Student: The target is the DUF4124 domain-containing protein from Albitalea terrae: MAALALVGLPQMAAAQVYRCSSSSGTYISDKPCGGVPSGKLGMVGPTDRRQDYNVGSSSITPSVGKAPDHLAYLSPECAQLNDAIRTAPARGLKYDVINDLRNEYRRKCSEDERNAYQQLAQQQRGERDARQSQIAAQQQQANESARNREQCGELLRILTAKRRQEATMTPGEKADLQRFQANYEQRCKG

The starting minibinder is: MAHSHHYSESMRRIARLLIRAARQILGRSGPGGRRRLTLDDLRAFFPNFPPSMLEFLARFLDES

Here is the predicted structure of the unmutated complex.
């Protein structure tokens, strides 16, 4: 996913176009798409190739507004009722019946919904905390690596300075230099 | 099973509303009354309901 910017297109014409979807596929329009504006006005270089992130194809299906996230935490009875009410218009139920169903659902399932939302919030908080902990661990590792690089850079500088003086060293000093170099190589080359 | 028998009054009202809606959409009127819905009709109309819920709803098919 790196570098999506195909920077080779800086001279794109400034034509303002939108990529729209229909039942027959994707098409280009110079007006914002009807109910789902994919565009913007202003100056967005290319018409943006929708082919890449148009999963599946140019035939963009309508979003299937999915079940609420808390549905997984409702009791089975209330989850089934919630789903039945949510899909009732597609089955042709009249709004007065749907409203009556919603009222009875509220009476039956309001406590279950509160509990389900609490569980969802707890799950989301746990996921956020896990992400923050992972980021902190990555920062700690990066800080340790940077400290090691800085320390190894210092050791290398010292080693280089000592080698420049090697011609004037006593045999004991040369032995110390060899031990210092071996320690450097053990710590910084491995 | 026995615990499936103890639905609340709110669930009973919901069941009656669902059966009435299913009759309006799936049933037909004719001489001598409308066609009776079956458990299979309920299963087709509410495909996501488990068998225990469909059997509970079916108890309301005979109510006038």
């Amino acid at each position: 996913m790196a570098a999506l910017a195909l920077v080779g297109l800086p001279q794109m014409a400034a034509a303002q176009v939108y990529r729209c979807s229909s039942s027959s596929g994707t098409y280009i329009s110079d007006k914002p798409c009807g109910g789902v504006p994919s565009g913007k006005l202003g100056m967005v270089g290319p018409t943006d190739r929708r082919q890449d992130y148009n999963v599946g194809s140019s035939s963009i299906t309508p979003s299937v507004g999915k079940a609420p996230d808390h549905l997984a935490y409702l009791s089975p009875e209330c989850a089934q009722l919630n789903d039945a009410i949510r899909t009732a218009p597609a089955r042709g139920l009249k709004y007065d019946v749907i409203n009556d169903l919603r009222n009875e659902y509220r009476r039956k399932c309001s406590e279950d919904e509160r509990n389900a939302y609490q569980q969802l919030a707890q799950q989301q908080r746990g996921e956020r905390d896990a992400r923050q902990s992972q980021i902190a661990a990555q920062q700690q590792q990066a800080n340790e690596s940077a400290r090691n690089r800085e320390q190894c850079g210092e050791l290398l500088r010292i080693l280089t300075a000592k080698r420049r003086q090697e011609a004037t060293m006593t045999p004991g000093e040369k032995a110390d230099l060899q031990r210092f170099q071996a320690n450097y190589e053990q710590r910084c080359k491995g | 099973m026995a615990h499936s028998h103890h639905y609340s009054e709110s669930m009973r009202r919901i069941a009656r509303l669902l059966i009435r809606a299913a009759r309006q959409i799936l049933g037909r009127s004719g001489p001598g009354g409308r066609r009776r819905l079956t458990l299979d009709d309920l299963r087709a109309f509410f495909p996501n309901f488990p068998p225990s819920m469909l059997e509970f709803l079916a108890r309301f098919l005979d109510e006038s």

Tutor: All the structures and binding outcomes we discuss are computed predictions, not laboratory measurements.

Student: The first step is p.Phe49Pro. What does the binder's Phe49 touch, and what happens?

Tutor: It lies in a loop and rests against the target's Gln80 and Ala84. The variant ranks worse than the starting design, and no reliable bound arrangement emerges. Proline offers much less surface than a phenyl ring and restricts the backbone, either of which could unsettle this loop.

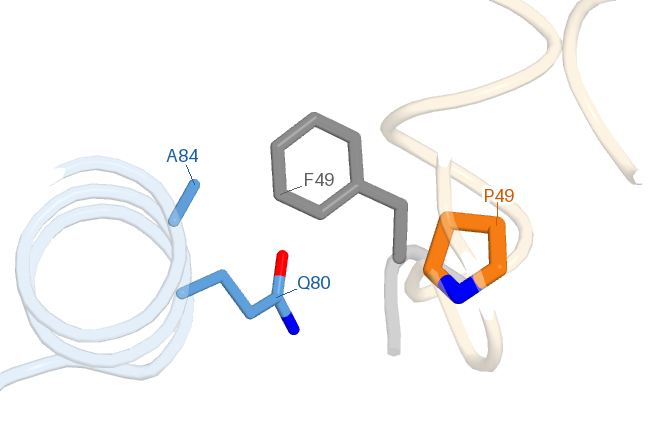
The binder's p.Phe49Pro beside target Gln80 and Ala84, with the old side chain in gray, the new one in orange and target residues in blue. These views use one predicted model apiece and draw its polar contacts as dashes; the description keeps to bonds found in a majority of the models.

Student: What about p.Ser10Leu, in the binder's first helix?

Tutor: Ser10 hydrogen-bonds to both the side chain and the backbone of the target's Glu104. With leucine the design ranks worse, and its placement is uncertain. Leucine has no hydroxyl to make those bonds, and its bulk may fit poorly so near the target's backbone.

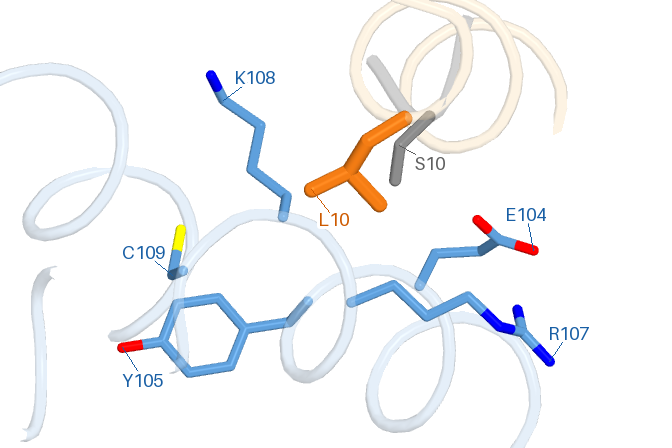
The p.Ser10Leu substitution near target Glu104, Arg107 and Lys108.

Student: And p.Phe49Glu, back in the loop?

Tutor: This again replaces the ring lying on the target's Gln80 and Ala84. It ranks worse, with no dependable docking. Glutamate is flexible and charged, quite unlike proline, so the simplest shared explanation is the loss of a broad nonpolar surface.

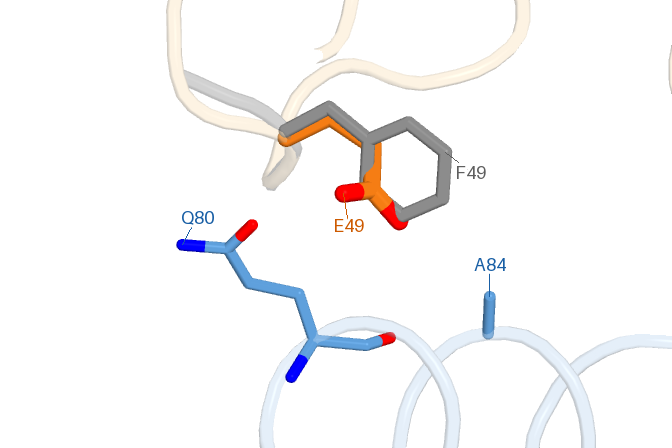
The p.Phe49Glu substitution with target Gln80 and Ala84.

Student: How does p.Phe45Arg fare?

Tutor: Phe45, in the binder's second helix, leans on the target's Arg91 and Leu93. Arginine here ranks worse and leaves the complex poorly defined. It probably suffers from bringing a positive charge toward Arg91 while removing a ring that suits the leucine.

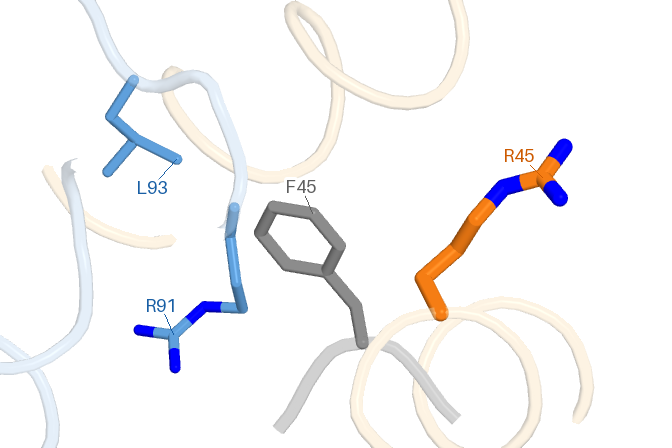
The p.Phe45Arg substitution with target Arg91 and Leu93.

Student: What does p.Ile14Lys do?

Tutor: Ile14 projects from the first helix onto the target's Leu81 and Glu104. The result ranks worse, without a trustworthy binding position. Lysine might seem a good partner for the glutamate, but it may be too long for this spot, and its charge would lie near the target's Leu81 and Lys108.

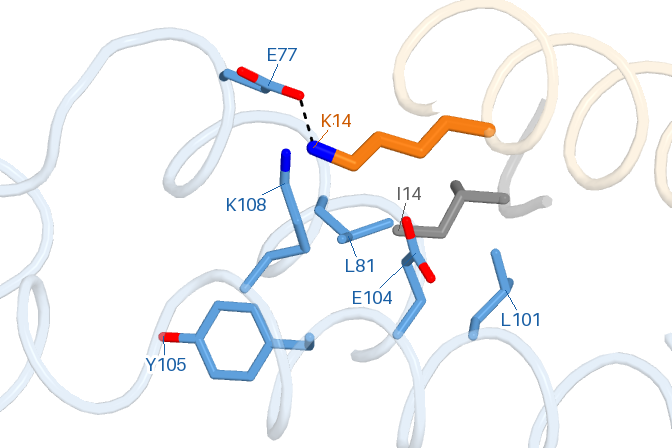
The p.Ile14Lys substitution among target Glu77, Leu81, Glu104 and Lys108.

Student: And p.Ile14Val at the same position?

Tutor: It shortens the side chain touching the target's Leu81 and Glu104 by one carbon. This too ranks worse, and the binder is not placed with confidence. Valine presumably gives up some packing without supplying any new interaction in exchange.

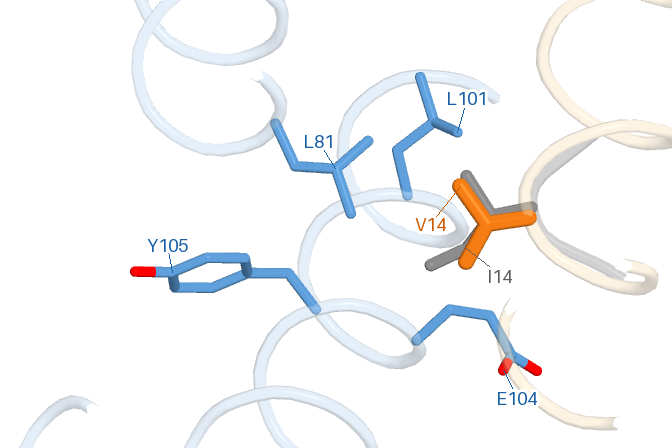
The p.Ile14Val substitution near target Leu81, Leu101 and Glu104.

Student: What happens with p.Leu17His?

Tutor: Leu17, a turn further along the helix, sits against the target's Asp100 and Leu101. The design ranks worse with histidine, and no clear binding mode appears. A flat, polar ring is likely a poor replacement for leucine's branched hydrocarbon, even with acidic residues nearby.

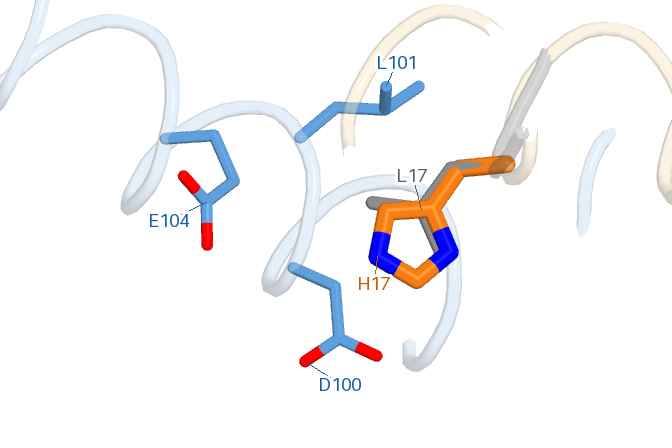
The p.Leu17His substitution with target Asp100, Leu101 and Glu104.

Student: And its neighbour, with p.Leu18Phe?

Tutor: Leu18 touches only the target's Leu101. Phenylalanine ranks better, making this the best design so far. The ring keeps Leu101 and also reaches Gln80, Leu81 and Ala84, so it seems to fill space between two target helices that leucine leaves open.

Other contacts adjust. The binder's Ile14, Leu17 and Gln24 pick up the target's Lys108, Glu104 and Leu93, respectively, while its Met11 eases off Lys108 and its Phe49 leaves Ala84.

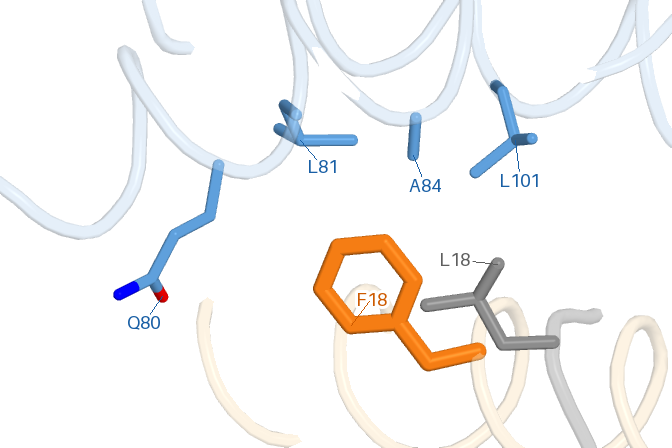
The p.Leu18Phe substitution with target Gln80, Leu81, Ala84 and Leu101.

Student: With Phe18 carried forward, what does p.Ile14Thr do?

Tutor: Ile14 now lies against the target's Leu81, Glu104 and Lys108. The variant ranks better and becomes the best design so far. Thr14 hydrogen-bonds to Glu77, Glu104 and Lys108 and packs against Glu77 and Leu81. The backbone of the binder's Ser10 also gains a hydrogen bond to Lys108.

Threonine is about the size of valine, but its hydroxyl can engage the charged residues around this spot, which may be the difference. The comparison is imperfect, since valine and lysine are both assessed without Phe18.

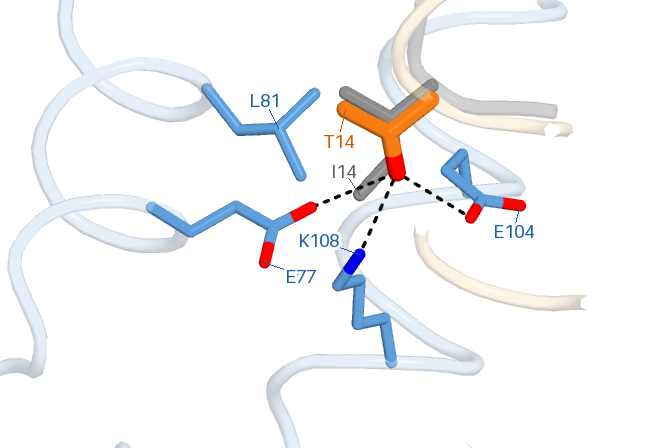
The p.Ile14Thr substitution with target Glu77, Leu81, Glu104 and Lys108.

Student: Building on Thr14 and Phe18, what about p.Met11Glu + p.Leu17Ala + p.Asn48Arg?

Tutor: Met11 only grazes the target's Glu77 and Lys108, Leu17 rests on Asp100 and Glu104, and Asn48, in the loop, has no consistent partner. Together the substitutions rank far worse, and the docking becomes unreliable. Cutting Leu17 back to a methyl group could leave a gap, but this step cannot separate the three effects.

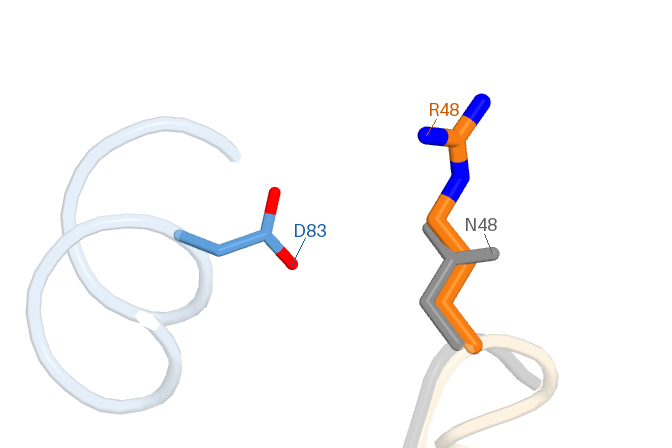
The p.Asn48Arg substitution from this combination, with target Asp83.

Student: And p.Arg13Lys + p.Leu17Phe + p.Ala21Val?

Tutor: All three lie in the binder's first helix. Arg13 packs against the target's Glu104 and forms a salt bridge with it, close to the like-charged Arg107. Leu17 contacts Asp100 and Glu104, and Ala21 meets Leu93. This set ranks far worse, yielding no convincing complex. Two larger side chains might crowd the helix away from the target, and lysine may pair differently with Glu104, but no single substitution can be blamed.

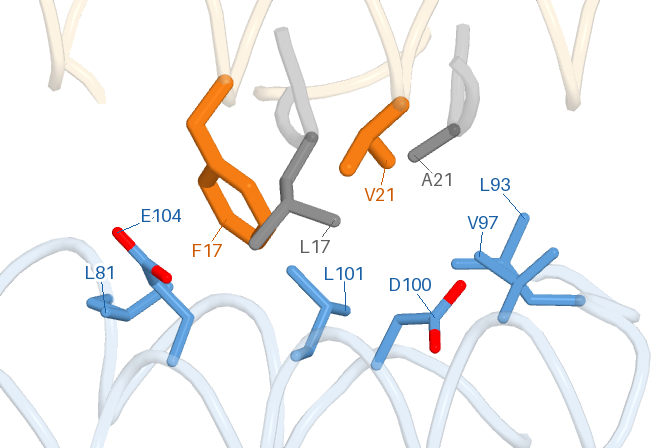
The p.Leu17Phe and p.Ala21Val substitutions near target Leu93, Val97, Asp100, Leu101 and Glu104.

Student: What does p.Asn48Arg do by itself?

Tutor: Asn48 has no lasting target contact in the best design so far. The variant ranks about the same and is not kept. Arg48 forms a salt bridge with the target's Asp83 but also comes near the positive Arg86, and the binder's Met53 loses contact with Gln80. The gain and the costs may cancel. This also suggests that Arg48 alone does not account for the drop when it accompanies Glu11 and Ala17.

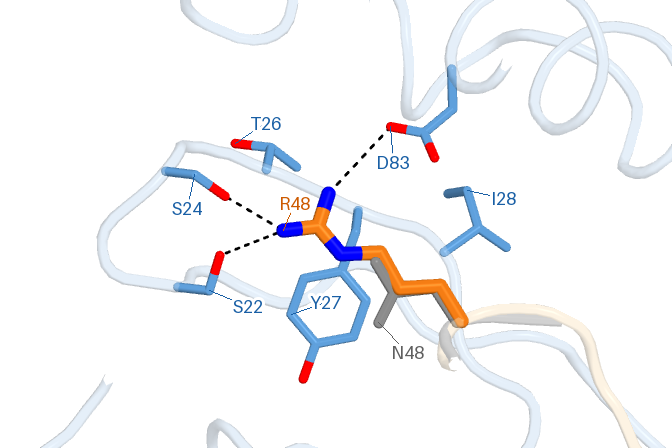
The p.Asn48Arg substitution with target Asp83, Ser22, Ser24, Thr26, Tyr27 and Ile28.

Student: How about p.Leu17Lys?

Tutor: Leu17 lies on two acidic target residues, Asp100 and Glu104. Lysine ranks far worse, and the binder has no well-defined position. Opposite charges might be expected to help, but acidic side chains also have nonpolar stems. As every replacement of Leu17 so far fares poorly, alone or in combination, a snug hydrocarbon fit probably matters more here than charge pairing.

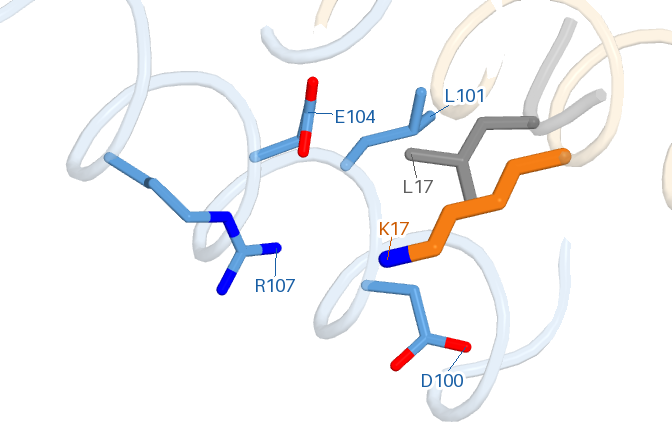
The p.Leu17Lys substitution with target Asp100, Leu101, Glu104 and Arg107.

Student: What follows from p.Glu55Pro?

Tutor: Glu55 is in the binder's third helix and makes no regular contact with the target. The design ranks worse. Pro55 makes none either, yet the binder shifts. Its Phe46, Pro50 and Met53 gain contacts with the target's Ala84, Pro76 and Glu77, respectively. Meanwhile Ser10 and Thr14 lose their hydrogen bonds to the target's Lys108 and Glu77, and Phe18 leaves Leu101. Proline may alter the helix and so act on the interface indirectly.

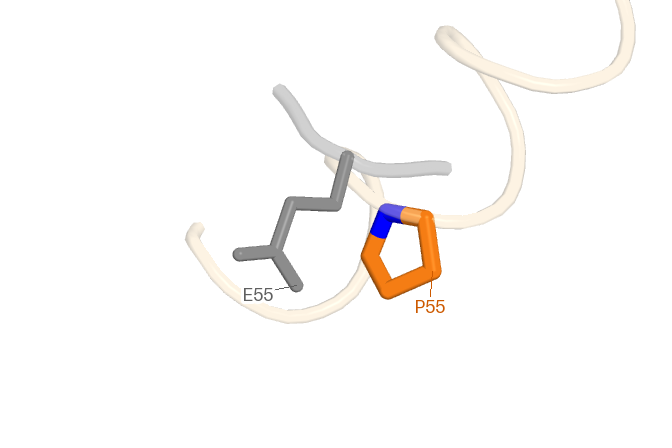
The p.Glu55Pro substitution, with no target residue near enough to be shown.

Student: And p.Phe46Met?

Tutor: Phe46, in the loop after the second helix, just brushes the target's Arg91. Methionine ranks far worse. It finds no stable target partner, the binder's Phe18 loses Leu101, and its Gln24 loses a hydrogen bond to Asp96. The slight original contact does not explain so large a drop, though the ring might help support the binder's own shape.

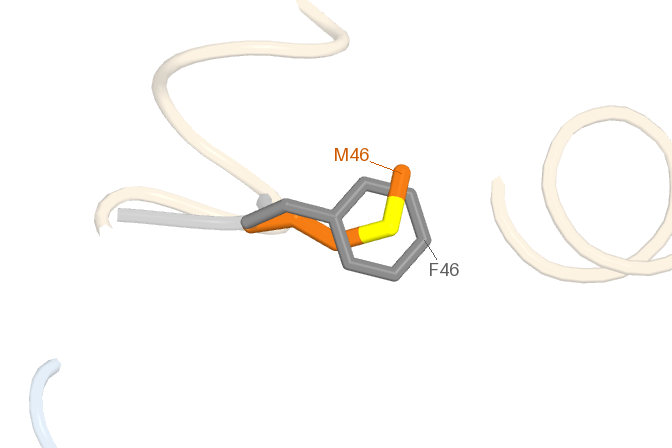
The p.Phe46Met substitution, with no target residue within drawing range.

Student: What is the effect of p.Gln24Tyr?

Tutor: Gln24, in the first helix, lies against the target's Leu93, Lys94 and Val97, and hydrogen-bonds to Asp96 and the backbone of Lys94. With tyrosine the design ranks far worse, and its orientation on the target is unresolved. Glutamine's slender amide can both donate and accept hydrogen bonds, and a bulky ring probably cannot reproduce that geometry.

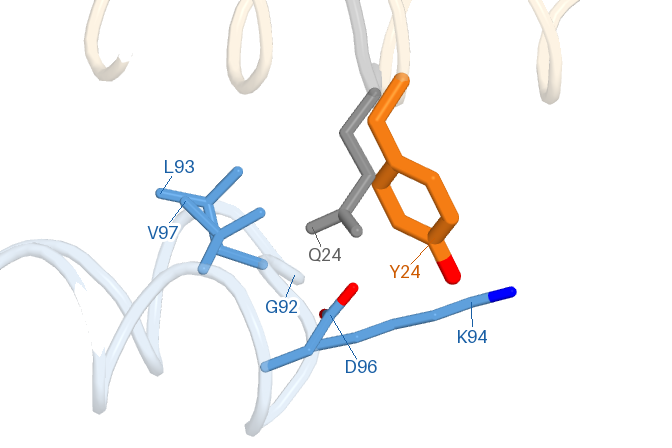
The p.Gln24Tyr substitution with target Leu93, Lys94, Asp96 and Val97.

Student: What about p.Met11Asp + p.Phe45Tyr + p.Asn48Arg?

Tutor: Met11 has only glancing contact with the target's Glu77 and Lys108. Phe45 rests on Arg91 and Leu93, with a backbone hydrogen bond to Arg91, and Asn48 lacks a regular partner. The combination ranks far better and is now the best design so far.

The binder settles differently. Asp11 forms a salt bridge with Lys108, despite the nearby negative Glu77. Tyr45 keeps the backbone bond to Arg91 but not the packing. Arg48 stretches across the target's Leu71, Ala79, Gln80 and Asp83, with a backbone hydrogen bond to Gln80 and a salt bridge to Asp83, though Arg86 remains close.

Elsewhere, the binder's Ile25, Arg28 and Phe46 gain the target's Arg91, Gly92 and Gln80, respectively. Its Ser10 loses the bond to Lys108, Thr14 leaves Leu81, and Gln24 leaves Leu93. Since Arg48 alone changes little, the new position may be what lets it fit more fully, but the credit belongs to the set.

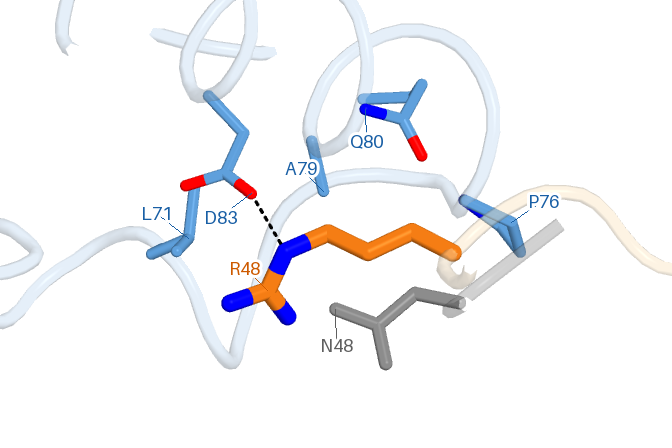
The p.Asn48Arg substitution from this combination, with target Leu71, Pro76, Ala79, Gln80 and Asp83.

Student: From that design, what does p.Arg48Met do?

Tutor: It removes the arginine that spans the target's Leu71, Ala79, Gln80 and Asp83. The variant ranks far worse. Met48 touches only Ala84. The binder's Ser10 gains a hydrogen bond to Glu104, but its Phe18 and Phe46 both lose Gln80, and Phe49 loses Glu77. Methionine is long but cannot form a salt bridge, so in this setting arginine's charge and reach appear to anchor the loop.

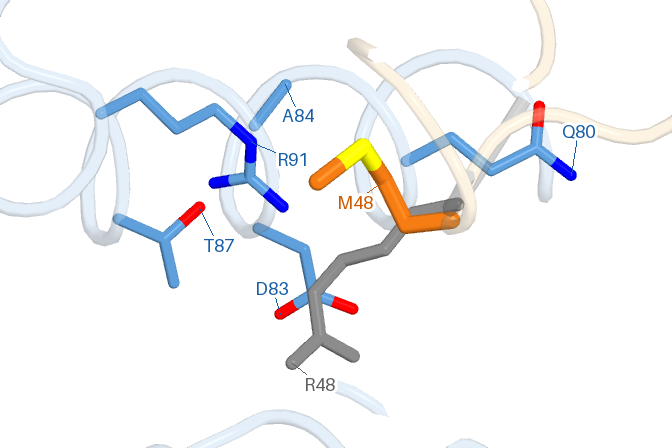
The p.Arg48Met substitution near target Gln80, Asp83, Ala84, Thr87 and Arg91.

Student: Which design comes out best overall?

Tutor: The one carrying p.Met11Asp + p.Ile14Thr + p.Leu18Phe + p.Phe45Tyr + p.Asn48Arg. It ranks far better than the start, and its interface is predicted with confidence.

Its sequence is: MAHSHHYSESDRRTARLFIRAARQILGRSGPGGRRRLTLDDLRAYFPRFPPSMLEFLARFLDES

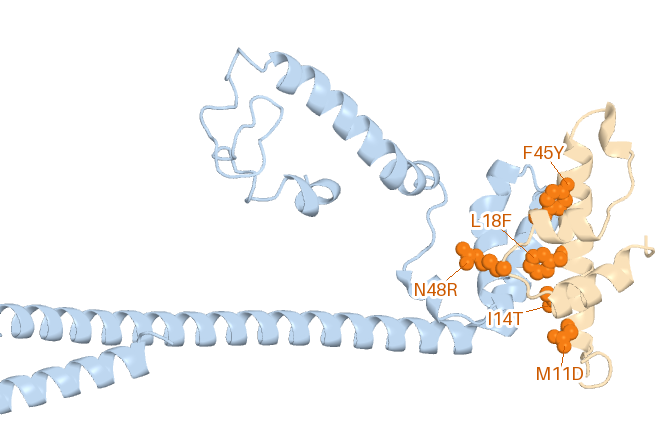
The whole final complex, with the target in pale blue, the binder in pale orange and side chains that differ from the start as orange spheres.

Student: So what does this target want from a binder?

Tutor: The predictions favor a helix with a nonpolar centre and polar flanks. At the centre, Phe18 covers the target's Gln80, Leu81 and Ala84, while Leu17 fits against Asp100, Leu101 and Glu104. On one side, the small, polar Thr14 bonds to Glu104 and Lys108, and Arg13 and Asp11 pair with those same charges. On the other, Arg20 forms salt bridges with Asp96 and Asp100, Gln24 bonds to the backbone of Lys94, and Ala21 and Ile25 meet Leu93.

They also favor a second foothold around the target's Gln80, with phenylalanines at binder positions 46 and 49 and an arginine at 48 reaching Asp83. That arginine's benefit appears only alongside Asp11 and Tyr45.

The changes they disfavor are lysine or histidine at binder position 17, a bulky ring at 24, proline at 55, and giving up the aromatic rings at 45, 46 or 49. In the starting design, leucine at 10 and lysine or valine at 14 also rank worse. A nearby opposite charge is not enough to justify a substitution, because the side chain apparently has to fit as well.